# Reading a nanobody interface through its side chains

The target is a pyridoxamine 5'-phosphate oxidase family protein from Haloglomus.

Target sequence: MPDRIGYRMVQDDVLALVREQGHGVLSLASGNRAYGVPISYGYDADGERFVLEFVSTADSKKRAFVADSTEVTLTIQDVQGPDTWRSAIATGTLHPLTEDDVSDRLAALFFSQATDIAKEARWTEFEGFQRDWYELRVTELSGRQATKEPVSR

Starting nanobody, numbered sequentially along the chain: QVQLQESGGGLVQPGGSLRLSCSASGSDFIFYLMGWYRQALGKQRELVANIFDDGRTYYIDSVKGRFTISRDNAKNMVYLQMNSLKPEDTAVYFCNAIQLPPRRGGGFSKYWGQGTQVTVSS

Computed backbone of the complex, before any changes:
Amino acid sequence: MPDRIGYRMVQDDVLALVREQGHGVLSLASGNRAYGVPISYGYDADGERFVLEFVSTADSKKRAFVADSTEVTLTIQDVQGPDTWRSAIATGTLHPLTEDDVSDRLAALFFSQATDIAKEARWTEFEGFQRDWYELRVTELSGRQATKEPVSR
Amino acid sequence: QVQLQESGGGLVQPGGSLRLSCSASGSDFIFYLMGWYRQALGKQRELVANIFDDGRTYYIDSVKGRFTISRDNAKNMVYLQMNSLKPEDTAVYFCNAIQLPPRRGGGFSKYWGQGTQVTVSS
Repeated sequence: MPDRIGYRMVQDDVLALVREQGHGVLSLASGNRAYGVPISYGYDADGERFVLEFVSTADSKKRAFVADSTEVTLTIQDVQGPDTWRSAIATGTLHPLTEDDVSDRLAALFFSQATDIAKEARWTEFEGFQRDWYELRVTELSGRQATKEPVSR
Repeated sequence: QVQLQESGGGLVQPGGSLRLSCSASGSDFIFYLMGWYRQALGKQRELVANIFDDGRTYYIDSVKGRFTISRDNAKNMVYLQMNSLKPEDTAVYFCNAIQLPPRRGGGFSKYWGQGTQVTVSS
């Protein structure tokens, strides 16, 4: 039995996992309090950043934690069975994007990769909700997998 | 709710051209982000080009200048003109439609065609 859970992935395989999943859990912090939020994303490898879409109310706990967080993590997983799993963790800082900051390239990238995790949600429940765009500027991105060989090869 | 059907794939020599077509059936075609994706054998599906509801386009670097995406909203058609084809363009090409969320909320839905094979071989 190895001392660690899984094997470290080579970077190309980490990027493949990131591009395939399009969703994960963003871990935010305010002081010693943590708050995890499921989100959809696209990954811009050239810019070493994730493009994130937040949907929230103006007074939401999510919005307060985003304002307080300095360093955040994004956890991305693909679990197909007990012996077939991959996970990645991105660490970095969040920065807001205006509508002008979201170029056609970034929009195409986001929508091509993102998984709509709210697909089954009733949109009438979103009255008073606002859509905000953020980038996660990555300082570290690593992954682990169940075996030494890449899952798809 | 949209159904997509691709056509126009085939075998072509390097440097040749093909025009792919995608017919869309269902309501509200004009509000969808349309796109072409491709998947080479043993590789992940990748974006090739998008065309937004207002006509804005995006292309990946490897096809920019060689491929042109267009749409005809009156006929519910999306096209991909592929010029100067290379062996590395060999793939199954998929039409894609993304129902964009309303301005203040909502999710998005992705719809895929069945794909059309493009083979570039000397």

All structures here are modelled, and every effect on binding is predicted from those models rather than measured.

## CDR1 and CDR3 around the target's Phe111

Q: What happens with L33I, in the binder's CDR1?

A: The mutant comes out ahead in the prediction and becomes the incumbent. Like leucine, Ile33 rests against the target's Phe111. Elsewhere, the binder's Gly107 gains a backbone hydrogen bond to target Arg131, and binder Phe108 reaches target Ser40 and Thr115 while losing its backbone bond to Asp116. Binder Asn50 eases away from target Ala108. Isoleucine branches closer to the backbone, which may subtly reseat the neighbouring CDR3 loop.

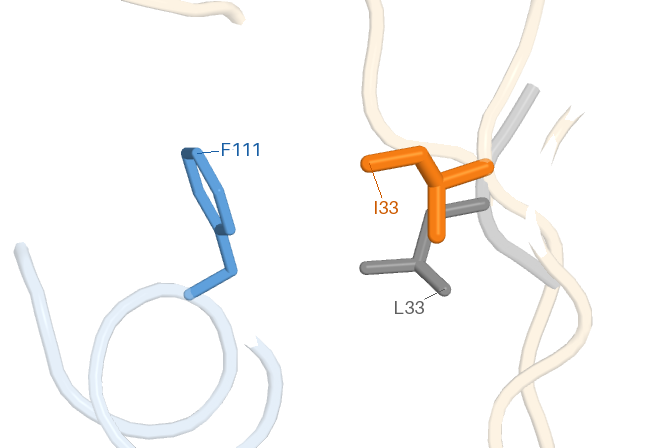
L33I beside the target's Phe111, with the old side chain in gray, the new one in orange and target residues in blue. These views use one predicted model apiece and draw its polar contacts as dashes; some don't hold up in repeat predictions, and the text doesn't count them.

Q: How does G106P affect CDR3?

A: The prediction is essentially level, so the incumbent stays. Gly106 only grazes the target's Glu53, Val55, Trp123 and Arg131. Proline sits against target Val55, Phe126 and Phe129, and the binder's Gly105 gains a backbone hydrogen bond to Arg131. The added nonpolar contact may be offset by constraining a flexible position.

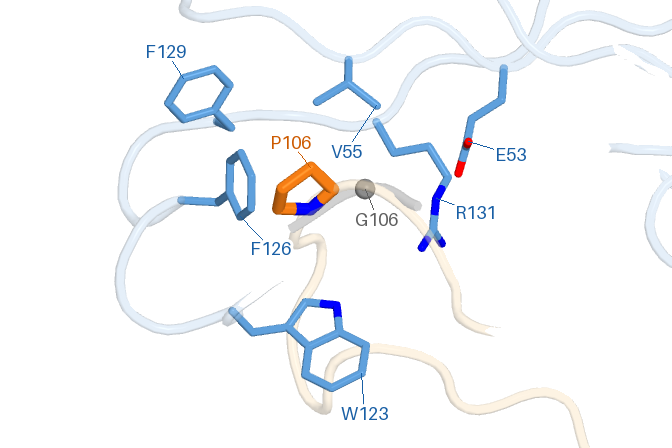
G106P with the target's Glu53, Val55, Trp123, Phe126, Phe129 and Arg131.

Q: What about P102H, earlier in the same loop?

A: It is a large predicted loss. Pro102 has no lasting contact with the target, yet with histidine the binder cannot be placed reliably. The contacts don't explain this, though proline's rigid ring may help hold CDR3 in shape.

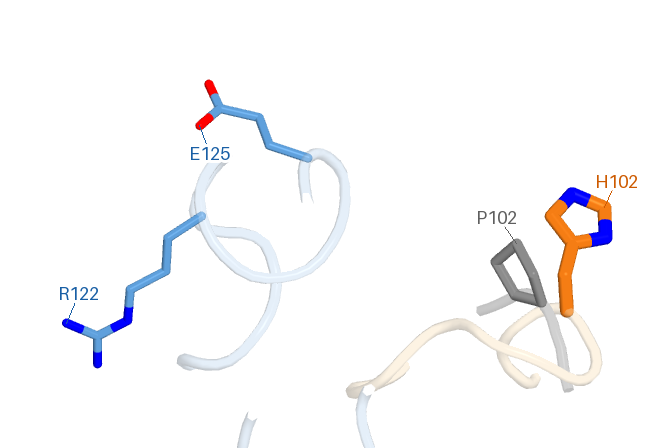
P102H with the target's Arg122 and Glu125.

Q: What does F108Y do in CDR3?

A: This mutant comes out far behind in the prediction, with no dependable binding geometry. The binder's Phe108 nestles among the target's Ser40, Phe110, Phe111, Ala114, Thr115 and Asp116. Tyrosine adds only a hydroxyl, but a closely fitted site may offer that group neither room nor a hydrogen-bond partner.

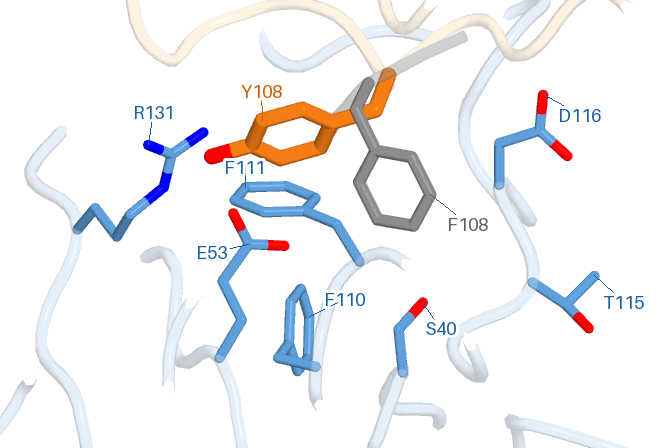
F108Y laid onto the earlier design's pose, with target residues including Ser40, Glu53, Phe110 and Phe111.

Q: How does I98M fare, near the base of CDR3?

A: The predicted loss is large. Ile98 touches the target's Phe111, while the methionine mutant leaves the binder's position uncertain. Both side chains are hydrophobic, so shape is the likelier issue: compact, branched isoleucine may support the aromatic ring better than a long, flexible chain.

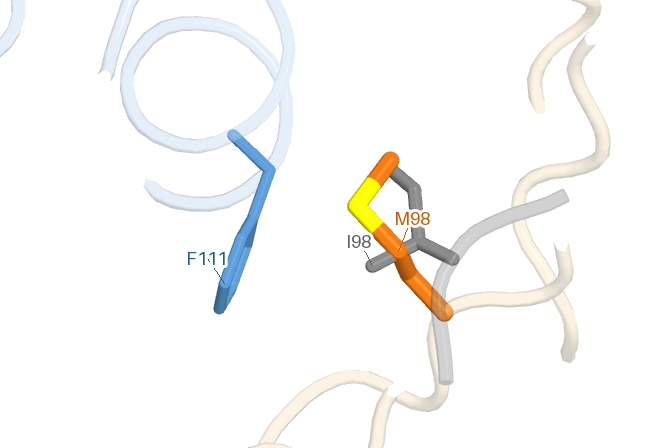
I98M beside the target's Phe111.

## CDR2 and the helix beginning near the target's Asp104

Q: What follows from R56Y in CDR2?

A: A large predicted loss follows, and no convincing complex emerges. The binder's Arg56 lies against the target's Asp104 and forms a salt bridge with it. Tyrosine cannot supply that positive charge, so the mutant probably gives up an anchor at this end of the interface.

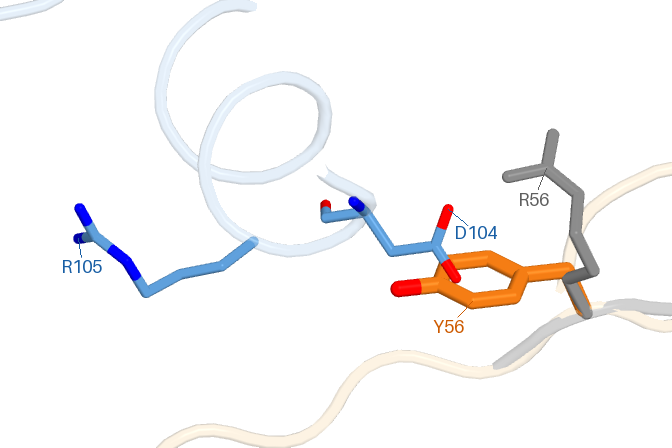
R56Y laid onto the earlier design's pose, with the target's Asp104 and Arg105.

Q: And F52N+Y58D+I98L, spanning CDR2 and CDR3?

A: Together they come out far behind in the prediction, without a trustworthy placement. In the incumbent, Phe52 covers the target's Ala107, Tyr58 lies along its Arg105 and Ala108, and Ile98 meets its Phe111. Replacing aromatic rings with small polar groups plausibly strips away packing surface, while leucine reshapes the Phe111 contact. No single substitution can be blamed.

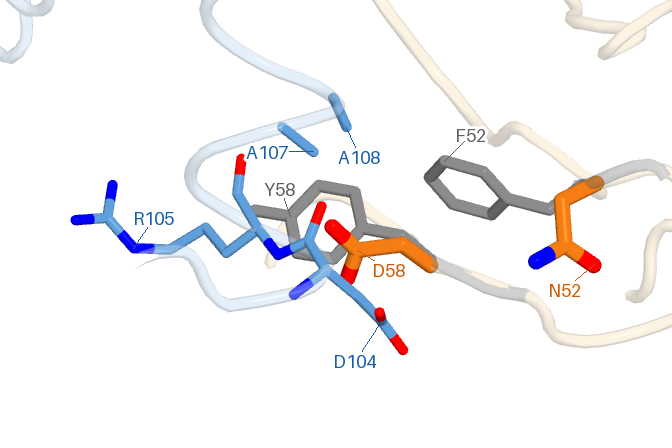
Y58D and F52N laid onto the earlier design's pose, with the target's Asp104, Arg105, Ala107 and Ala108.

Q: What does Y58R do by itself?

A: It brings a large predicted loss, and the binding arrangement becomes unclear. The binder's Tyr58 offers a flat surface to the target's Arg105 and Ala108. Arginine might be repelled by Arg105, but the aspartate-containing mutant also loses, so the missing ring is the simpler shared explanation.

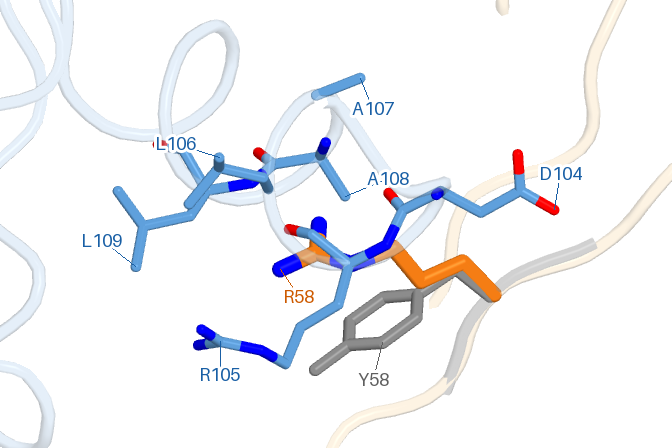
Y58R laid onto the earlier design's pose, with target residues including Asp104, Arg105 and Ala108.

## CDR3 and its neighbouring loops

Q: How does I33Y+S109N+K110R perform, across CDR1 and CDR3?

A: In the prediction it falls far behind, and the model cannot settle where it sits. The incumbent's Ile33 meets the target's Phe111, and its Ser109 skims Asp116. Its Lys110 hydrogen-bonds to the backbone of target Phe111 and Ala114, and uses its own backbone to bond with Asp116. Each replacement is bulkier, so crowding is plausible, but their effects cannot be separated here.

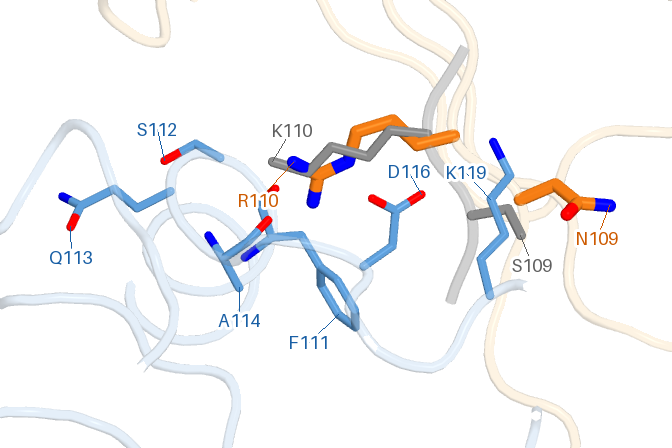
K110R and S109N laid onto the earlier design's pose, with target residues including Phe111, Ala114 and Asp116.

Q: What comes of Q99R+G107F+S109T, all in CDR3?

A: This is a predicted gain, and all three substitutions pass into the new incumbent. Gln99 has no persistent target contact, whereas Arg99 leans on the target's Trp123. Gly107's backbone hydrogen bonds to target Glu53 and Arg131 give way to Phe107 packing against Val55 and Ala118. Thr109 still only brushes the target, now at Lys119 and Trp123 as well as Asp116. Covering more nonpolar surface is a reasonable explanation, though the credit belongs to the set.

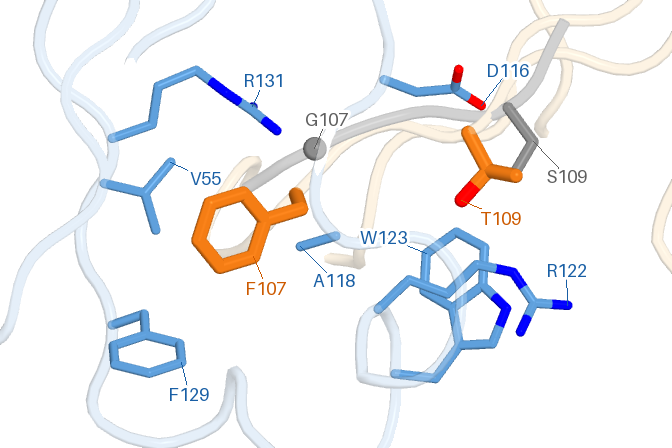
G107F and S109T with target residues including Val55, Asp116, Ala118 and Trp123.

Q: What about N50S+R56L+T109S, in CDR2 and CDR3?

A: The result is a large predicted loss, with no well-defined complex. The binder's Asn50 makes only glancing contact with target Ala108, as does Thr109 with Asp116, Lys119 and Trp123. Arg56 holds the salt bridge to target Asp104, which leucine cannot form. Given R56Y, that is the leading suspect, although it is not isolated here.

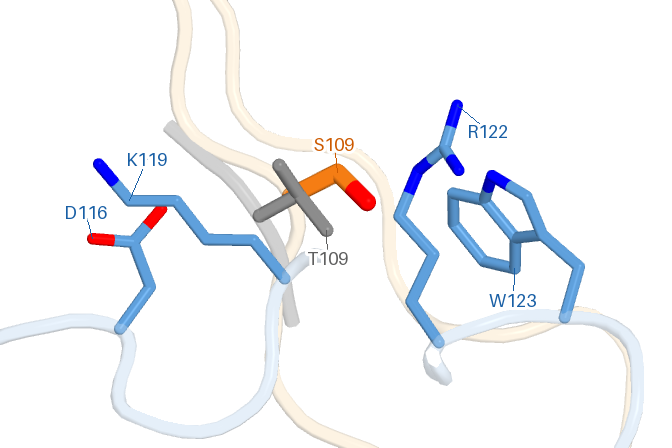
T109S laid onto the earlier design's pose, with the target's Asp116, Lys119, Arg122 and Trp123.

Q: What is the effect of F29S in CDR1?

A: The mutant comes out ahead in the prediction and takes over as incumbent. Neither Phe29 nor Ser29 keeps contact with the target, so nothing local explains the gain. Elsewhere, binder Tyr32 now meets target Phe111, Leu100 reaches target Arg131, and the backbone of Pro101 hydrogen-bonds to that same arginine. Removing a bulky ring may let the binder's loops settle differently.

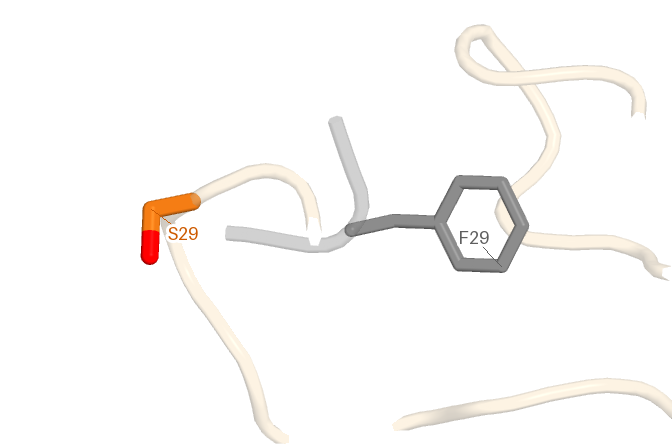
F29S with the old binder laid onto the new pose, and no target residue close enough to be drawn.

## CDR3 against the target's strands and loops

Q: How does F108L fare?

A: It trails far behind in the prediction, and its placement is unreliable. The incumbent's Phe108 contacts the target's Ser40, Glu53, Phe110, Phe111 and Ala114 through Asp116, with a backbone hydrogen bond to Glu53. Leucine is hydrophobic but smaller and not flat. Taken with F108Y, this suggests a site closely matched to phenylalanine.

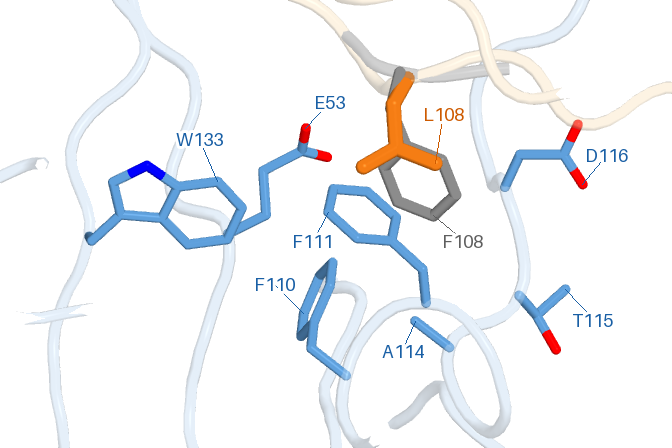
F108L laid onto the earlier design's pose, with target residues including Glu53, Phe110, Phe111 and Trp133.

Q: What happens with R56K+R99V+G106L, in CDR2 and CDR3?

A: The combination gives a large predicted loss. Lys56 keeps the positive charge but scarcely reaches the target's Asp104, and the salt bridge disappears. Val99 lacks even Arg99's faint contact, which is now with target Glu125. Leu106 trades glycine's backbone bond to target Arg131 for packing against Val55, Phe129, Gln130 and Arg131.

The binder also loses Leu100's contacts with target Phe111 and Arg131, and Pro101's bond to Arg131. New hydrogen bonds from binder Gln44 to target Glu20, and from Lys110 to the target's Ser112 backbone, apparently fail to compensate. Any of the substitutions could contribute.

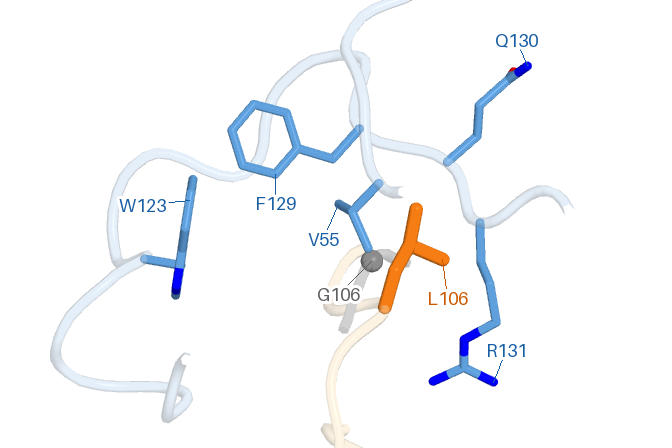
G106L with the target's Val55, Trp123, Phe129, Gln130 and Arg131.

Q: And K110R alone, in CDR3?

A: It comes out far behind in the prediction. Arg110 retains lysine's hydrogen bonds to the backbone of target Phe111 and Ala114, and its own backbone bond to Asp116. Only the packing against Asp116 disappears, which hardly explains so large a drop. Arginine's broad tip may fit less comfortably, and may also have hurt I33Y+S109N+K110R.

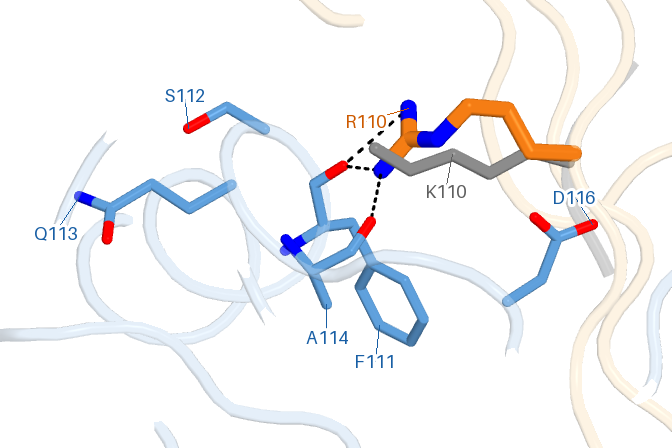
K110R with the target's Phe111, Ser112, Gln113, Ala114 and Asp116.

Q: What does G106K do?

A: The predicted loss is large, so the incumbent stays. Lys106 preserves glycine's backbone bond to the target's Arg131, but the binder shifts. Its Pro101 loses the bond to Arg131 and meets target Trp123, its Phe107 leaves target Ile117, and its Gln44 bonds to target Glu20. Since compact proline is tolerated in an earlier background, the trouble may be a long side chain displacing the loop, perhaps worsened by charge near Arg131.

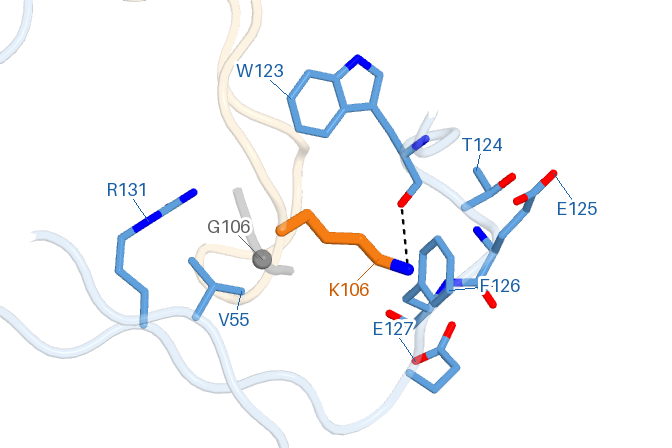
G106K with target residues including Val55, Trp123, Phe126 and Arg131.

## The whole interface

The best design carries F29S+L33I+Q99R+G107F+S109T. It comes out far ahead of the start in the prediction, though its modelled interface earns only moderate confidence.

Final sequence: QVQLQESGGGLVQPGGSLRLSCSASGSDSIFYIMGWYRQALGKQRELVANIFDDGRTYYIDSVKGRFTISRDNAKNMVYLQMNSLKPEDTAVYFCNAIRLPPRRGGFFTKYWGQGTQVTVSS

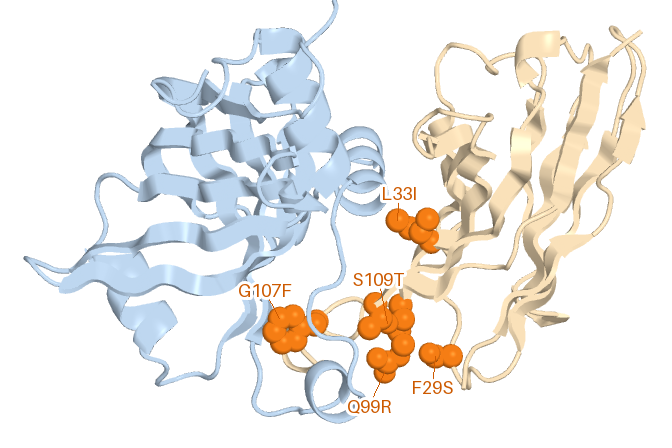
The final complex, with the target pale blue, the binder pale orange and side chains that differ from the start as orange spheres.

The predictions favor a hydrophobic cluster around the target's Phe111, supplied by the binder's Tyr32, Ile33, Ile98, Leu100 and Phe108, with isoleucine preferred at 33 and 98 and phenylalanine at 108. Beside it, binder Phe107, introduced as part of a set, covers target Val55, Ile117, Ala118, Trp123, Thr124 and Phe129. Along the target's helix, they favor Arg56 pairing with Asp104, flanked by the aromatic Phe52 and Tyr58, while framework Tyr37 and Leu47 meet target Ser112.

The modelled polar contacts come from binder Lys110, which bonds to the target's backbone, from the backbones of Pro101 and Gly106, which engage target Arg131, and from Arg103, which bonds to Arg131 and forms a salt bridge with Asp132. The predictions also favor serine at binder position 29 and proline at 102, despite their lack of steady target contact. They argue against long side chains at 106, against removing the arginine at 56 or the ring at 58, and against assuming that conservative swaps at 98, 108 or 110 are harmless.